# Fitting a minibinder to an FMN-binding negative transcriptional regulator

A lone tryptophan sits in a loop of the site considered here, on an FMN-binding negative transcriptional regulator from Actinomycetes. Nearby lie strands bearing nonpolar and basic side chains, and a helical stretch rich in glutamate. A helical minibinder of 93 residues faces this surface. Both the complexes and the binding outcomes are computed predictions, with nothing measured.

Target sequence: MFVPDAYRPGDPRWARDVVRGQGLALLAGNGADGPLATHCPVIPWSDLESGTGETGLVGTVLAGHLNRSNPHWSALREGDRALLVFAGPNTYISPTHYGVSPASPTWNFVSVHAHGTIHPLESGEPTMEVIRSTVRTYEEHIGTGWDMTASLPYFEKIVPGVGAFLFRVTAAEGMFKLSQEKPDDIRDRVGSALAGSTEERAREVAATMRRYG

Starting binder sequence: SDPAVREELRRLLKSRRSMARHRARKAGIDFAAEVGEADISEEELDEETESLPPAELLERLRRVERMLARHFPEIAELFPSRFGREAVRRAEQ

The two are predicted to dock like this:
Amino acid sequence: MFVPDAYRPGDPRWARDVVRGQGLALLAGNGADGPLATHCPVIPWSDLESGTGETGLVGTVLAGHLNRSNPHWSALREGDRALLVFAGPNTYISPTHYGVSPASPTWNFVSVHAHGTIHPLESGEPTMEVIRSTVRTYEEHIGTGWDMTASLPYFEKIVPGVGAFLFRVTAAEGMFKLSQEKPDDIRDRVGSALAGSTEERAREVAATMRRYG
Amino acid sequence: SDPAVREELRRLLKSRRSMARHRARKAGIDFAAEVGEADISEEELDEETESLPPAELLERLRRVERMLARHFPEIAELFPSRFGREAVRRAEQ
Repeated sequence: MFVPDAYRPGDPRWARDVVRGQGLALLAGNGADGPLATHCPVIPWSDLESGTGETGLVGTVLAGHLNRSNPHWSALREGDRALLVFAGPNTYISPTHYGVSPASPTWNFVSVHAHGTIHPLESGEPTMEVIRSTVRTYEEHIGTGWDMTASLPYFEKIVPGVGAFLFRVTAAEGMFKLSQEKPDDIRDRVGSALAGSTEERAREVAATMRRYG
Repeated sequence: SDPAVREELRRLLKSRRSMARHRARKAGIDFAAEVGEADISEEELDEETESLPPAELLERLRRVERMLARHFPEIAELFPSRFGREAVRRAEQ
């Protein structure tokens, strides 16, 4: 992904927060008949704080899974190069909010791309290990603390239909297009307009602009 | 003794062994010779390990981990070590 200098992450926390917060990532790869893409639950597998580079993600390991009946699963080979895309908040920006002429419309958005190697796991306990870790991670962060113990025998019955993988990050980019290049008065007008919007996704972008402003 | 440590070691052994057996077969590597253990089913492994102490479980896990590191370093590097010998000794007492 090309990232203009103005939209680069300010520190490694920005991209790590996206990976932690956008758990339904898009797995992209090459198939025999063209590109393949699948939305997958993806969690940190190694400590993200050990990551390096501008995004703080290089050298980290992620874990994900998809349905084994998905043709994308059958196309995966050990060590294949692949891409994980973590989509953050996004909204259209009307030039009306700039209060100047000439002007052009745009989108404000957040996206993190993790390039790496993908490593499909054997079924059974290797896959179950990923599933338990995934549930634990999401229940701690965005769930209720639901106790999976009583459901573990049921998980064992559905795991044969699950394809789990590890993903080693070899390069990553973060795009944080949040009007940072605009003069302060224009940026403040955009932020206020989005915060006052009836659209939740516009309000999410406004909150993101404040978090990183 | 800590039953949670023993049970986690059994799960790890099962996980790493399943990976090693599958990858050895695909690469034409003799799993039993490389690990020094018979190539038994997962059901037989569950029965064989049901009452093993943590130190024996750890030793079996280490043999599989060494085989993975020798032949499949790319996947072996993705799994951090979870137990040291000291933690296992304490769990046995």

Each step makes one substitution in the parent sequence, meaning the best design so far.

## 1. S18A

With S18A, binding to the target is expected to increase relative to the starting sequence. Binder position 18, in helix 1, rests against target P126 as either serine or alanine. Alanine favors a helix and offers the proline ring a nonpolar surface, either of which may explain the gain. Elsewhere, binder E74 comes near the like charge of target E78. S18A is carried forward.

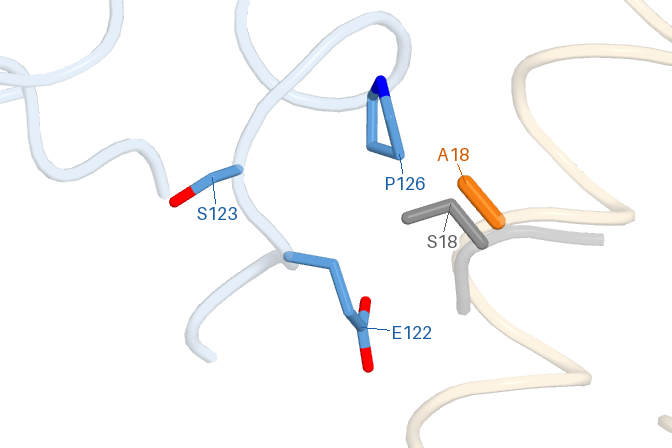
S18A beside target E122, S123 and P126, with the old side chain gray, the new one orange and target residues blue. Here and below, any dashes link polar atoms that lie close in one sampled model; some don't hold up in repeat predictions, and the text doesn't count them.

## 2. R16P

All told, the R16P variant is predicted to bind far more weakly than the parent sequence. Binder R16, in helix 1, forms a salt bridge with target E129, whereas the variant cannot be placed reliably. Proline removes the charge, but it also lacks the backbone NH that a helix needs, so distortion of helix 1 may be the greater problem. Arginine stays.

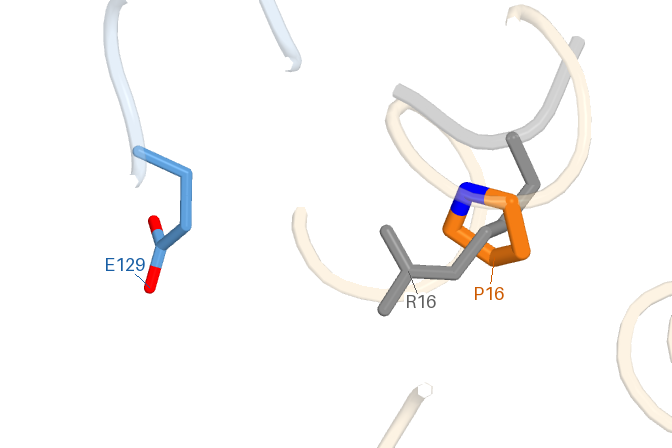
R16P shown with target E129.

## 3. L12H

Relative to the parent sequence, L12H greatly weakens the modelled association. Binder L12, in helix 1, only grazes target E129, and the histidine variant has no dependable bound position. So slight a contact does not explain the loss. Leucine may instead support the binder's own fold, and it is retained.

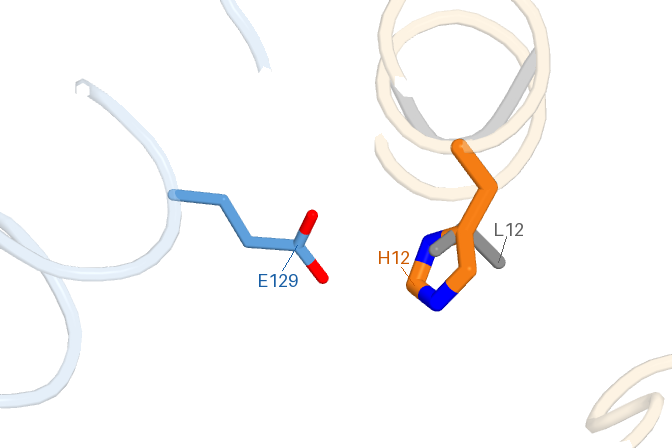
L12H shown with target E129.

## 4. L78R

The binder with L78R is a much weaker predicted hit than the parent sequence. Binder L78, in helix 5, nestles against V61, H119, L166 and R168 on the target's strands. With arginine, no convincing complex emerges. A long, charged side chain probably suits this partly nonpolar patch poorly, especially beside the positive target R168. The substitution is dropped.

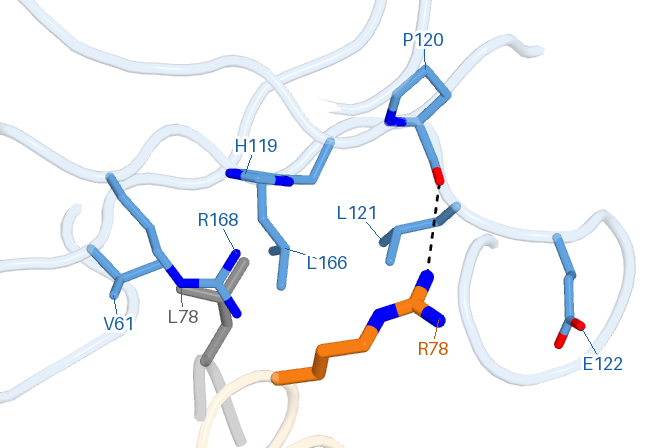
L78R among target residues including V61, H119, L166 and R168.

## 5. R23Q

The prediction for R23Q is severely impaired binding. In the parent sequence, R23 of helix 1 makes salt bridges with target E78 and E122, lies against E122 and hydrogen-bonds to the backbone of target P120. The variant's placement is uncertain. Glutamine can donate hydrogen bonds, but it is shorter and neutral, and presumably cannot serve these acidic loops as arginine does. R23 is kept.

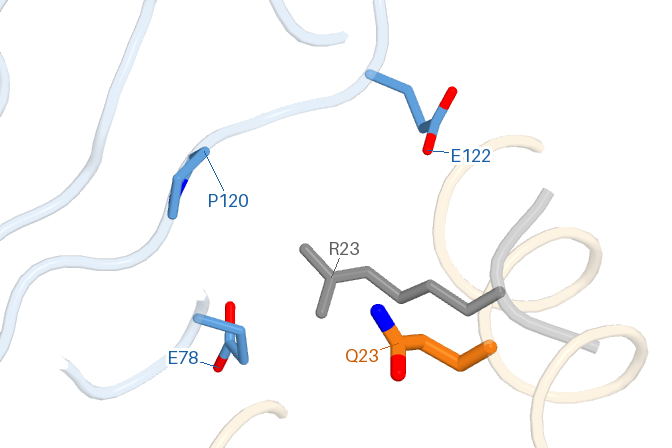
R23Q beside target E78, P120 and E122.

## 6. S15E

Once S15E is introduced, binding is expected to fall far below that of the parent sequence. Binder S15, in helix 1, touches target E125 and hydrogen-bonds to target E129. The variant yields no trustworthy arrangement, plausibly because it forces a larger, negative side chain between two glutamates. Serine remains.

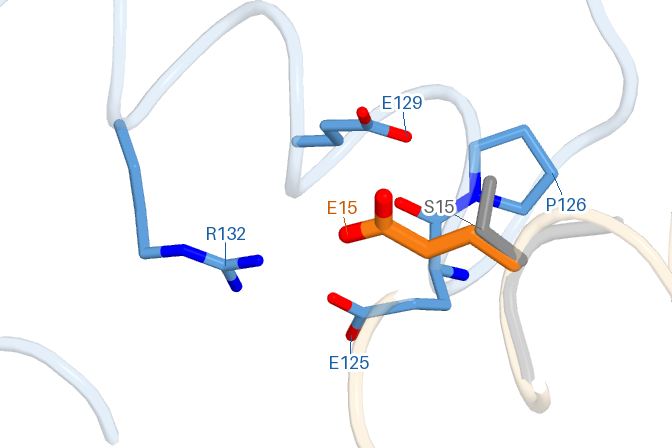
S15E laid onto the earlier design's pose, with target E125, P126, E129 and R132.

## 7. K14R

All told, the K14R variant is predicted to bind about as well as the parent sequence. Binder K14, in helix 1, lies against target E125, and arginine keeps that contact while adding a salt bridge to the same residue. Both side chains are positive, so the new pairing may add little to an attraction already present. The parent sequence keeps lysine.

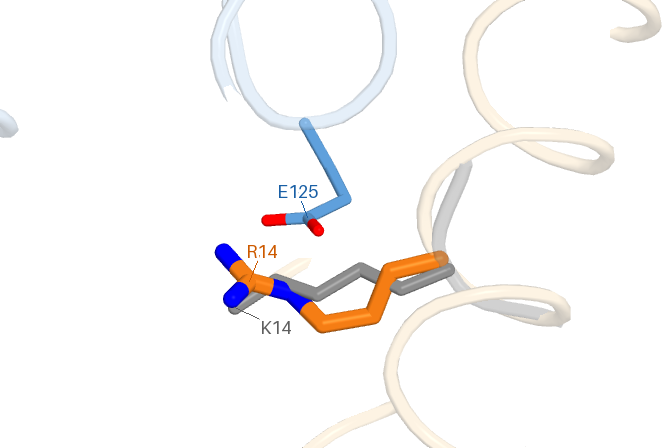
K14R next to target E125.

## 8. R23E

Relative to the parent sequence, R23E sharply weakens the computed association. Binder R23 pairs with target E78 and E122 and reaches the P120 backbone, while the variant finds no settled position. Glutamate cannot donate that hydrogen bond, and reversing the charge likely turns attraction into repulsion. The substitution is set aside.

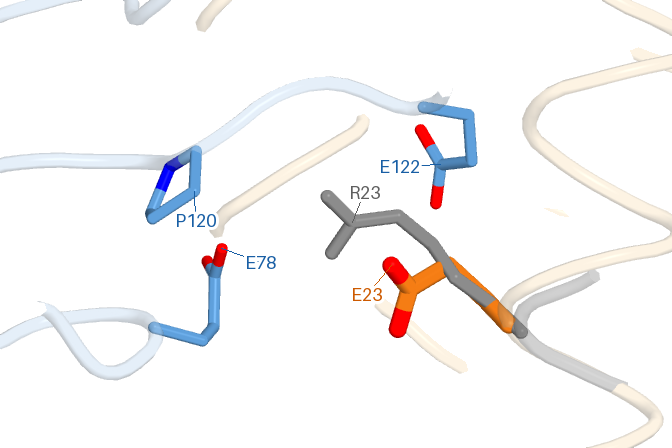
R23E laid onto the earlier design's pose, with target E78, P120 and E122.

## 9. R23N

The binder with R23N is predicted to be a far weaker hit than the parent sequence. No reliable complex shows what replaces arginine's links to target E78, P120 and E122. Asparagine is neutral and even shorter than glutamine. Together, the three replacements suggest that polarity is not enough at binder position 23, and that positive charge, reach or both matter. Arginine stays.

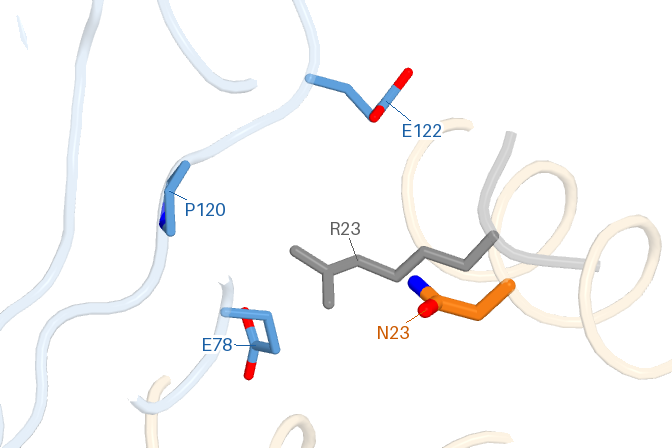
R23N beside target E78, P120 and E122.

## 10. F79G

For F79G, the prediction is greatly improved binding over the parent sequence. Binder F79, in helix 5, presses against target W45, L121 and L166. Glycine gives up this packing and makes a backbone hydrogen bond to W45.

The rest of the interface shifts too. Binder E8 gains a salt bridge with target R136, and binder R11 and S15 settle against target R132 and E129, respectively. Binder R16 loses its salt bridge with target E129, binder H22 loses a hydrogen bond to target E122, and binder E74 leaves the vicinity of target E78.

One reading is that the aromatic ring, despite its contacts, keeps the binder from seating well. F79G joins S18A in the parent sequence.

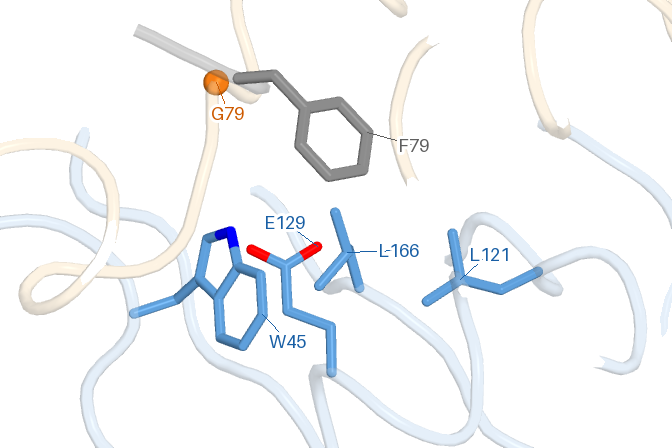
F79G with target W45, L121, E129 and L166.

## 11. G79V

With G79V in place, binding is expected to increase relative to the parent sequence. Valine preserves the backbone hydrogen bond to target W45, and neighboring binder L78 gains one as well, though it loses touch with target L166. Binder R16 regains its salt bridge with target E129. On the other side of the balance, binder R23 lets go of target E78 and P120, and binder E74 again approaches target E78.

Valine may steady the backbone better than flexible glycine without restoring the bulk of phenylalanine. The parent sequence now carries A18 and V79.

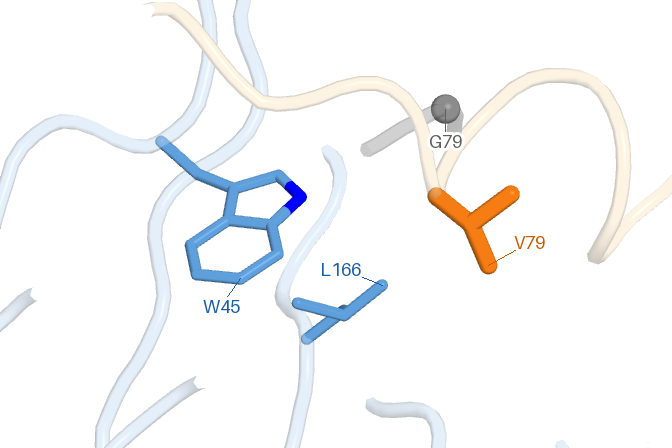
G79V with target W45 and L166.

## 12. R23Q

All told, R23Q in this newer parent sequence is predicted to bind far more weakly. Binder R23 lies against target E122 and forms a salt bridge with it, but glutamine holds no lasting contact. Binder R16 and M19 also lose their links to target E129 and E122, respectively. New hydrogen bonds from binder S81 to target E129, and packing of binder L78 against target L166, apparently do not compensate. Arginine seems important even without its bridge to target E78, and it is retained.

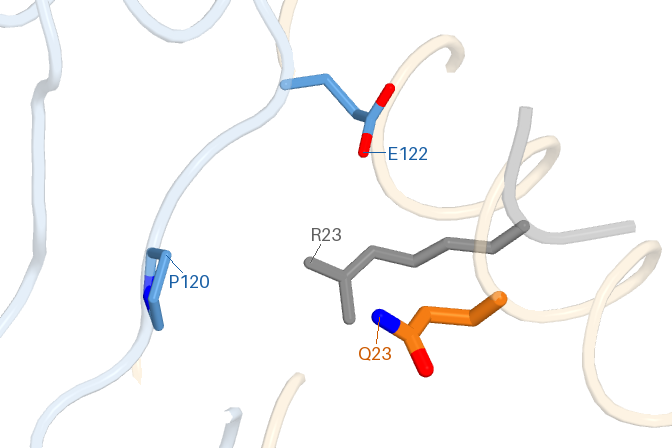
R23Q beside target P120 and E122.

## 13. F83H

Relative to the parent sequence, F83H leaves the modelled association about the same. Binder F83, in helix 6, rests on target S133 and R136. Histidine keeps both contacts and adds a hydrogen bond to S133, while binder E74 moves away from target E78. The cost of taking a polar ring out of water may offset the new bond. Phenylalanine stays.

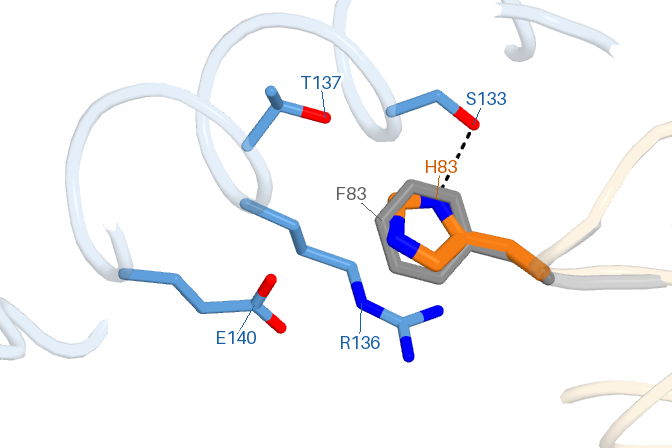
F83H facing target S133, R136, T137 and E140.

## 14. P80V

The binder with P80V is a weaker predicted hit than the parent sequence. Binder position 80 lies in the loop between helices 5 and 6, and either residue only brushes target W45. The contacts therefore leave the decline unexplained. Proline's restricted backbone may help to shape this loop, and it is kept.

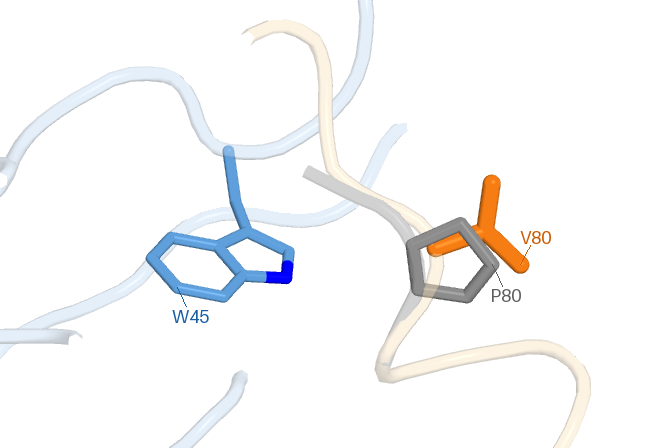
P80V near target W45.

## 15. I75L

The computed result for I75L is severely impaired binding compared with the parent sequence. Binder I75, in helix 5, makes glancing contact with target H119, L121 and L166, while leucine makes none that persists. These faint contacts hardly account for so large an effect. The two side chains are isomers that branch at different carbons, so exact shape may matter for positioning helix 5. Isoleucine remains.

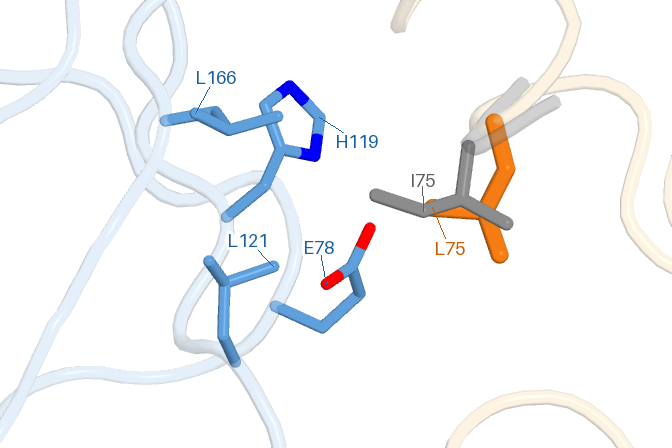
I75L with target E78, H119, L121 and L166.

## 16. A18P

Once A18P is made, binding is expected to drop steeply relative to the parent sequence. Proline touches target P126 just as alanine does. Binder M19 gains contact with target L121, and binder R23 trades its packing against target E122 for a salt bridge with target E78. Little here suggests a large loss, so the likelier cause is the strain of proline within helix 1. Alanine is kept.

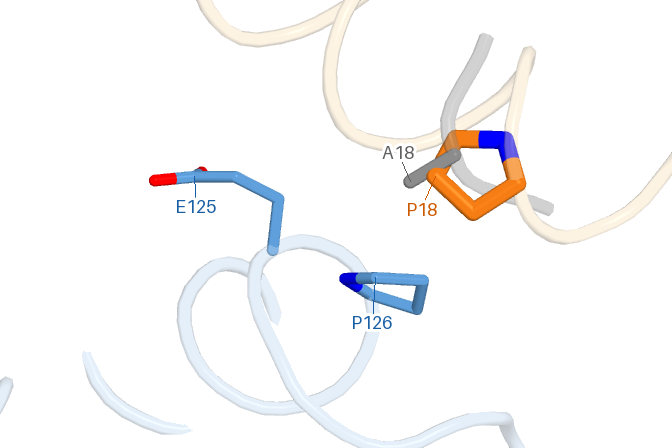
A18P beside target E125 and P126.

## 17. A18I

All told, the A18I variant is predicted to bind much like the parent sequence. Isoleucine keeps the contact with target P126 and extends to E125. Binder R23 recovers its bonds to target E78 and P120 but stops packing against E122, and binder S15 stops packing against target E129. Gains and losses appear to cancel. Position 18 tolerates a larger nonpolar residue, but alanine stays.

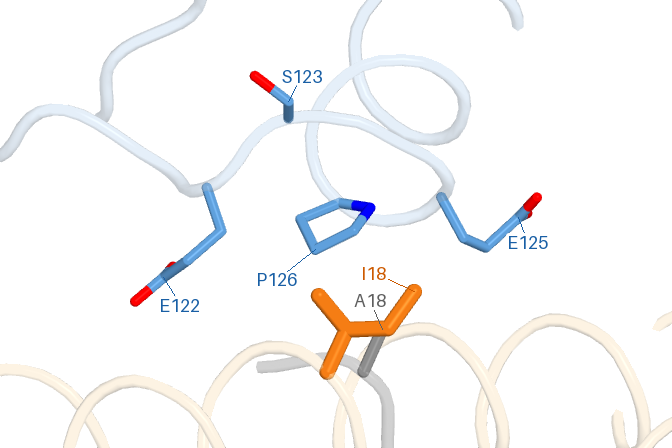
A18I beside target E122, S123, E125 and P126.

## 18. L78S

Relative to the parent sequence, L78S greatly weakens the predicted association. Binder L78 fits against target V61, H119 and R168, and its backbone hydrogen-bonds to target W45. The serine variant cannot be positioned with any assurance. Serine could in principle keep the backbone bond, so this result, like that for arginine, points to a need for nonpolar bulk. Leucine is retained.

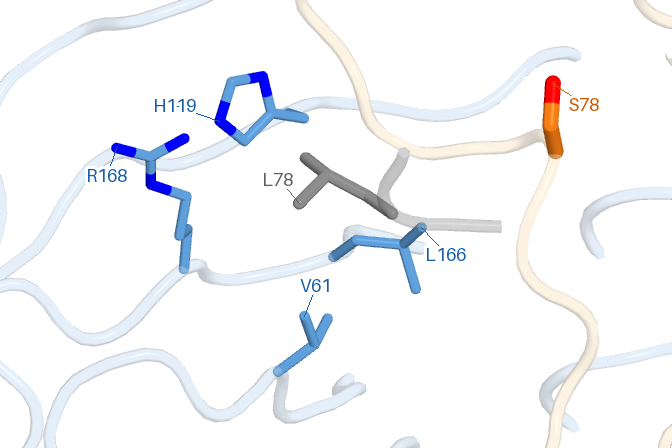
L78S laid onto the earlier design's pose, with target V61, H119, L166 and R168.

## What this target wants from a binder

The best design overall is the one from step 11, which differs from the start by S18A/F79V. It is predicted to bind far better than the start, and its interface is modelled with confidence.

Final binder sequence: SDPAVREELRRLLKSRRAMARHRARKAGIDFAAEVGEADISEEELDEETESLPPAELLERLRRVERMLARHFPEIAELVPSRFGREAVRRAEQ

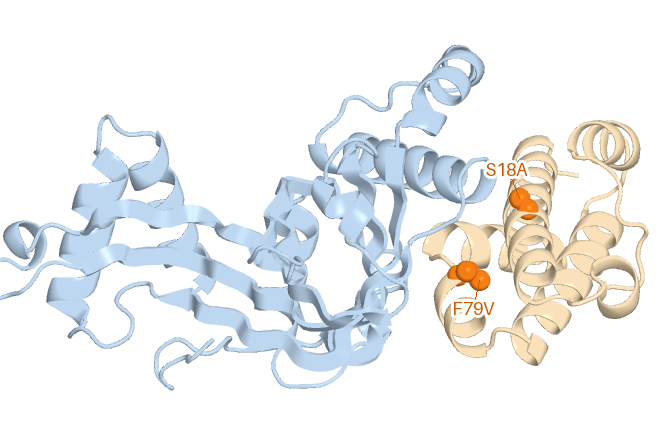
The whole final complex, with the target pale blue, the binder pale orange and the side chains changed by S18A/F79V as orange spheres.

Along binder helix 1, the predictions favor side chains that complement the target's glutamates. The clearest case is arginine at 23, facing target E122, where glutamine, asparagine and glutamate all fare far worse. Binder R16 and the small S15 engage target E129, and either lysine or arginine at 14 suits target E125. Against target P126, position 18 does best with a nonpolar residue that a helix can accommodate, such as alanine or isoleucine.

Around target W45 and the strands, the predictions favor leucine at binder position 78 and a modest side chain at 79, with both backbones hydrogen-bonding to the tryptophan. At 79, valine leads glycine, and both are far ahead of phenylalanine. Binder R82 also bonds to target P44, W45 and T137, though no step tests it, and position 83 accepts either phenylalanine or histidine. Binder L12, I75 and P80 are worth preserving despite their slight contact with the target.

The predictions argue against proline within helix 1, negative charge at 15 or 23, a charged or small polar residue at 78, and a bulky ring at 79. An extra salt bridge or hydrogen bond does not by itself promise better predicted binding, so each substitution has to be judged across the whole interface.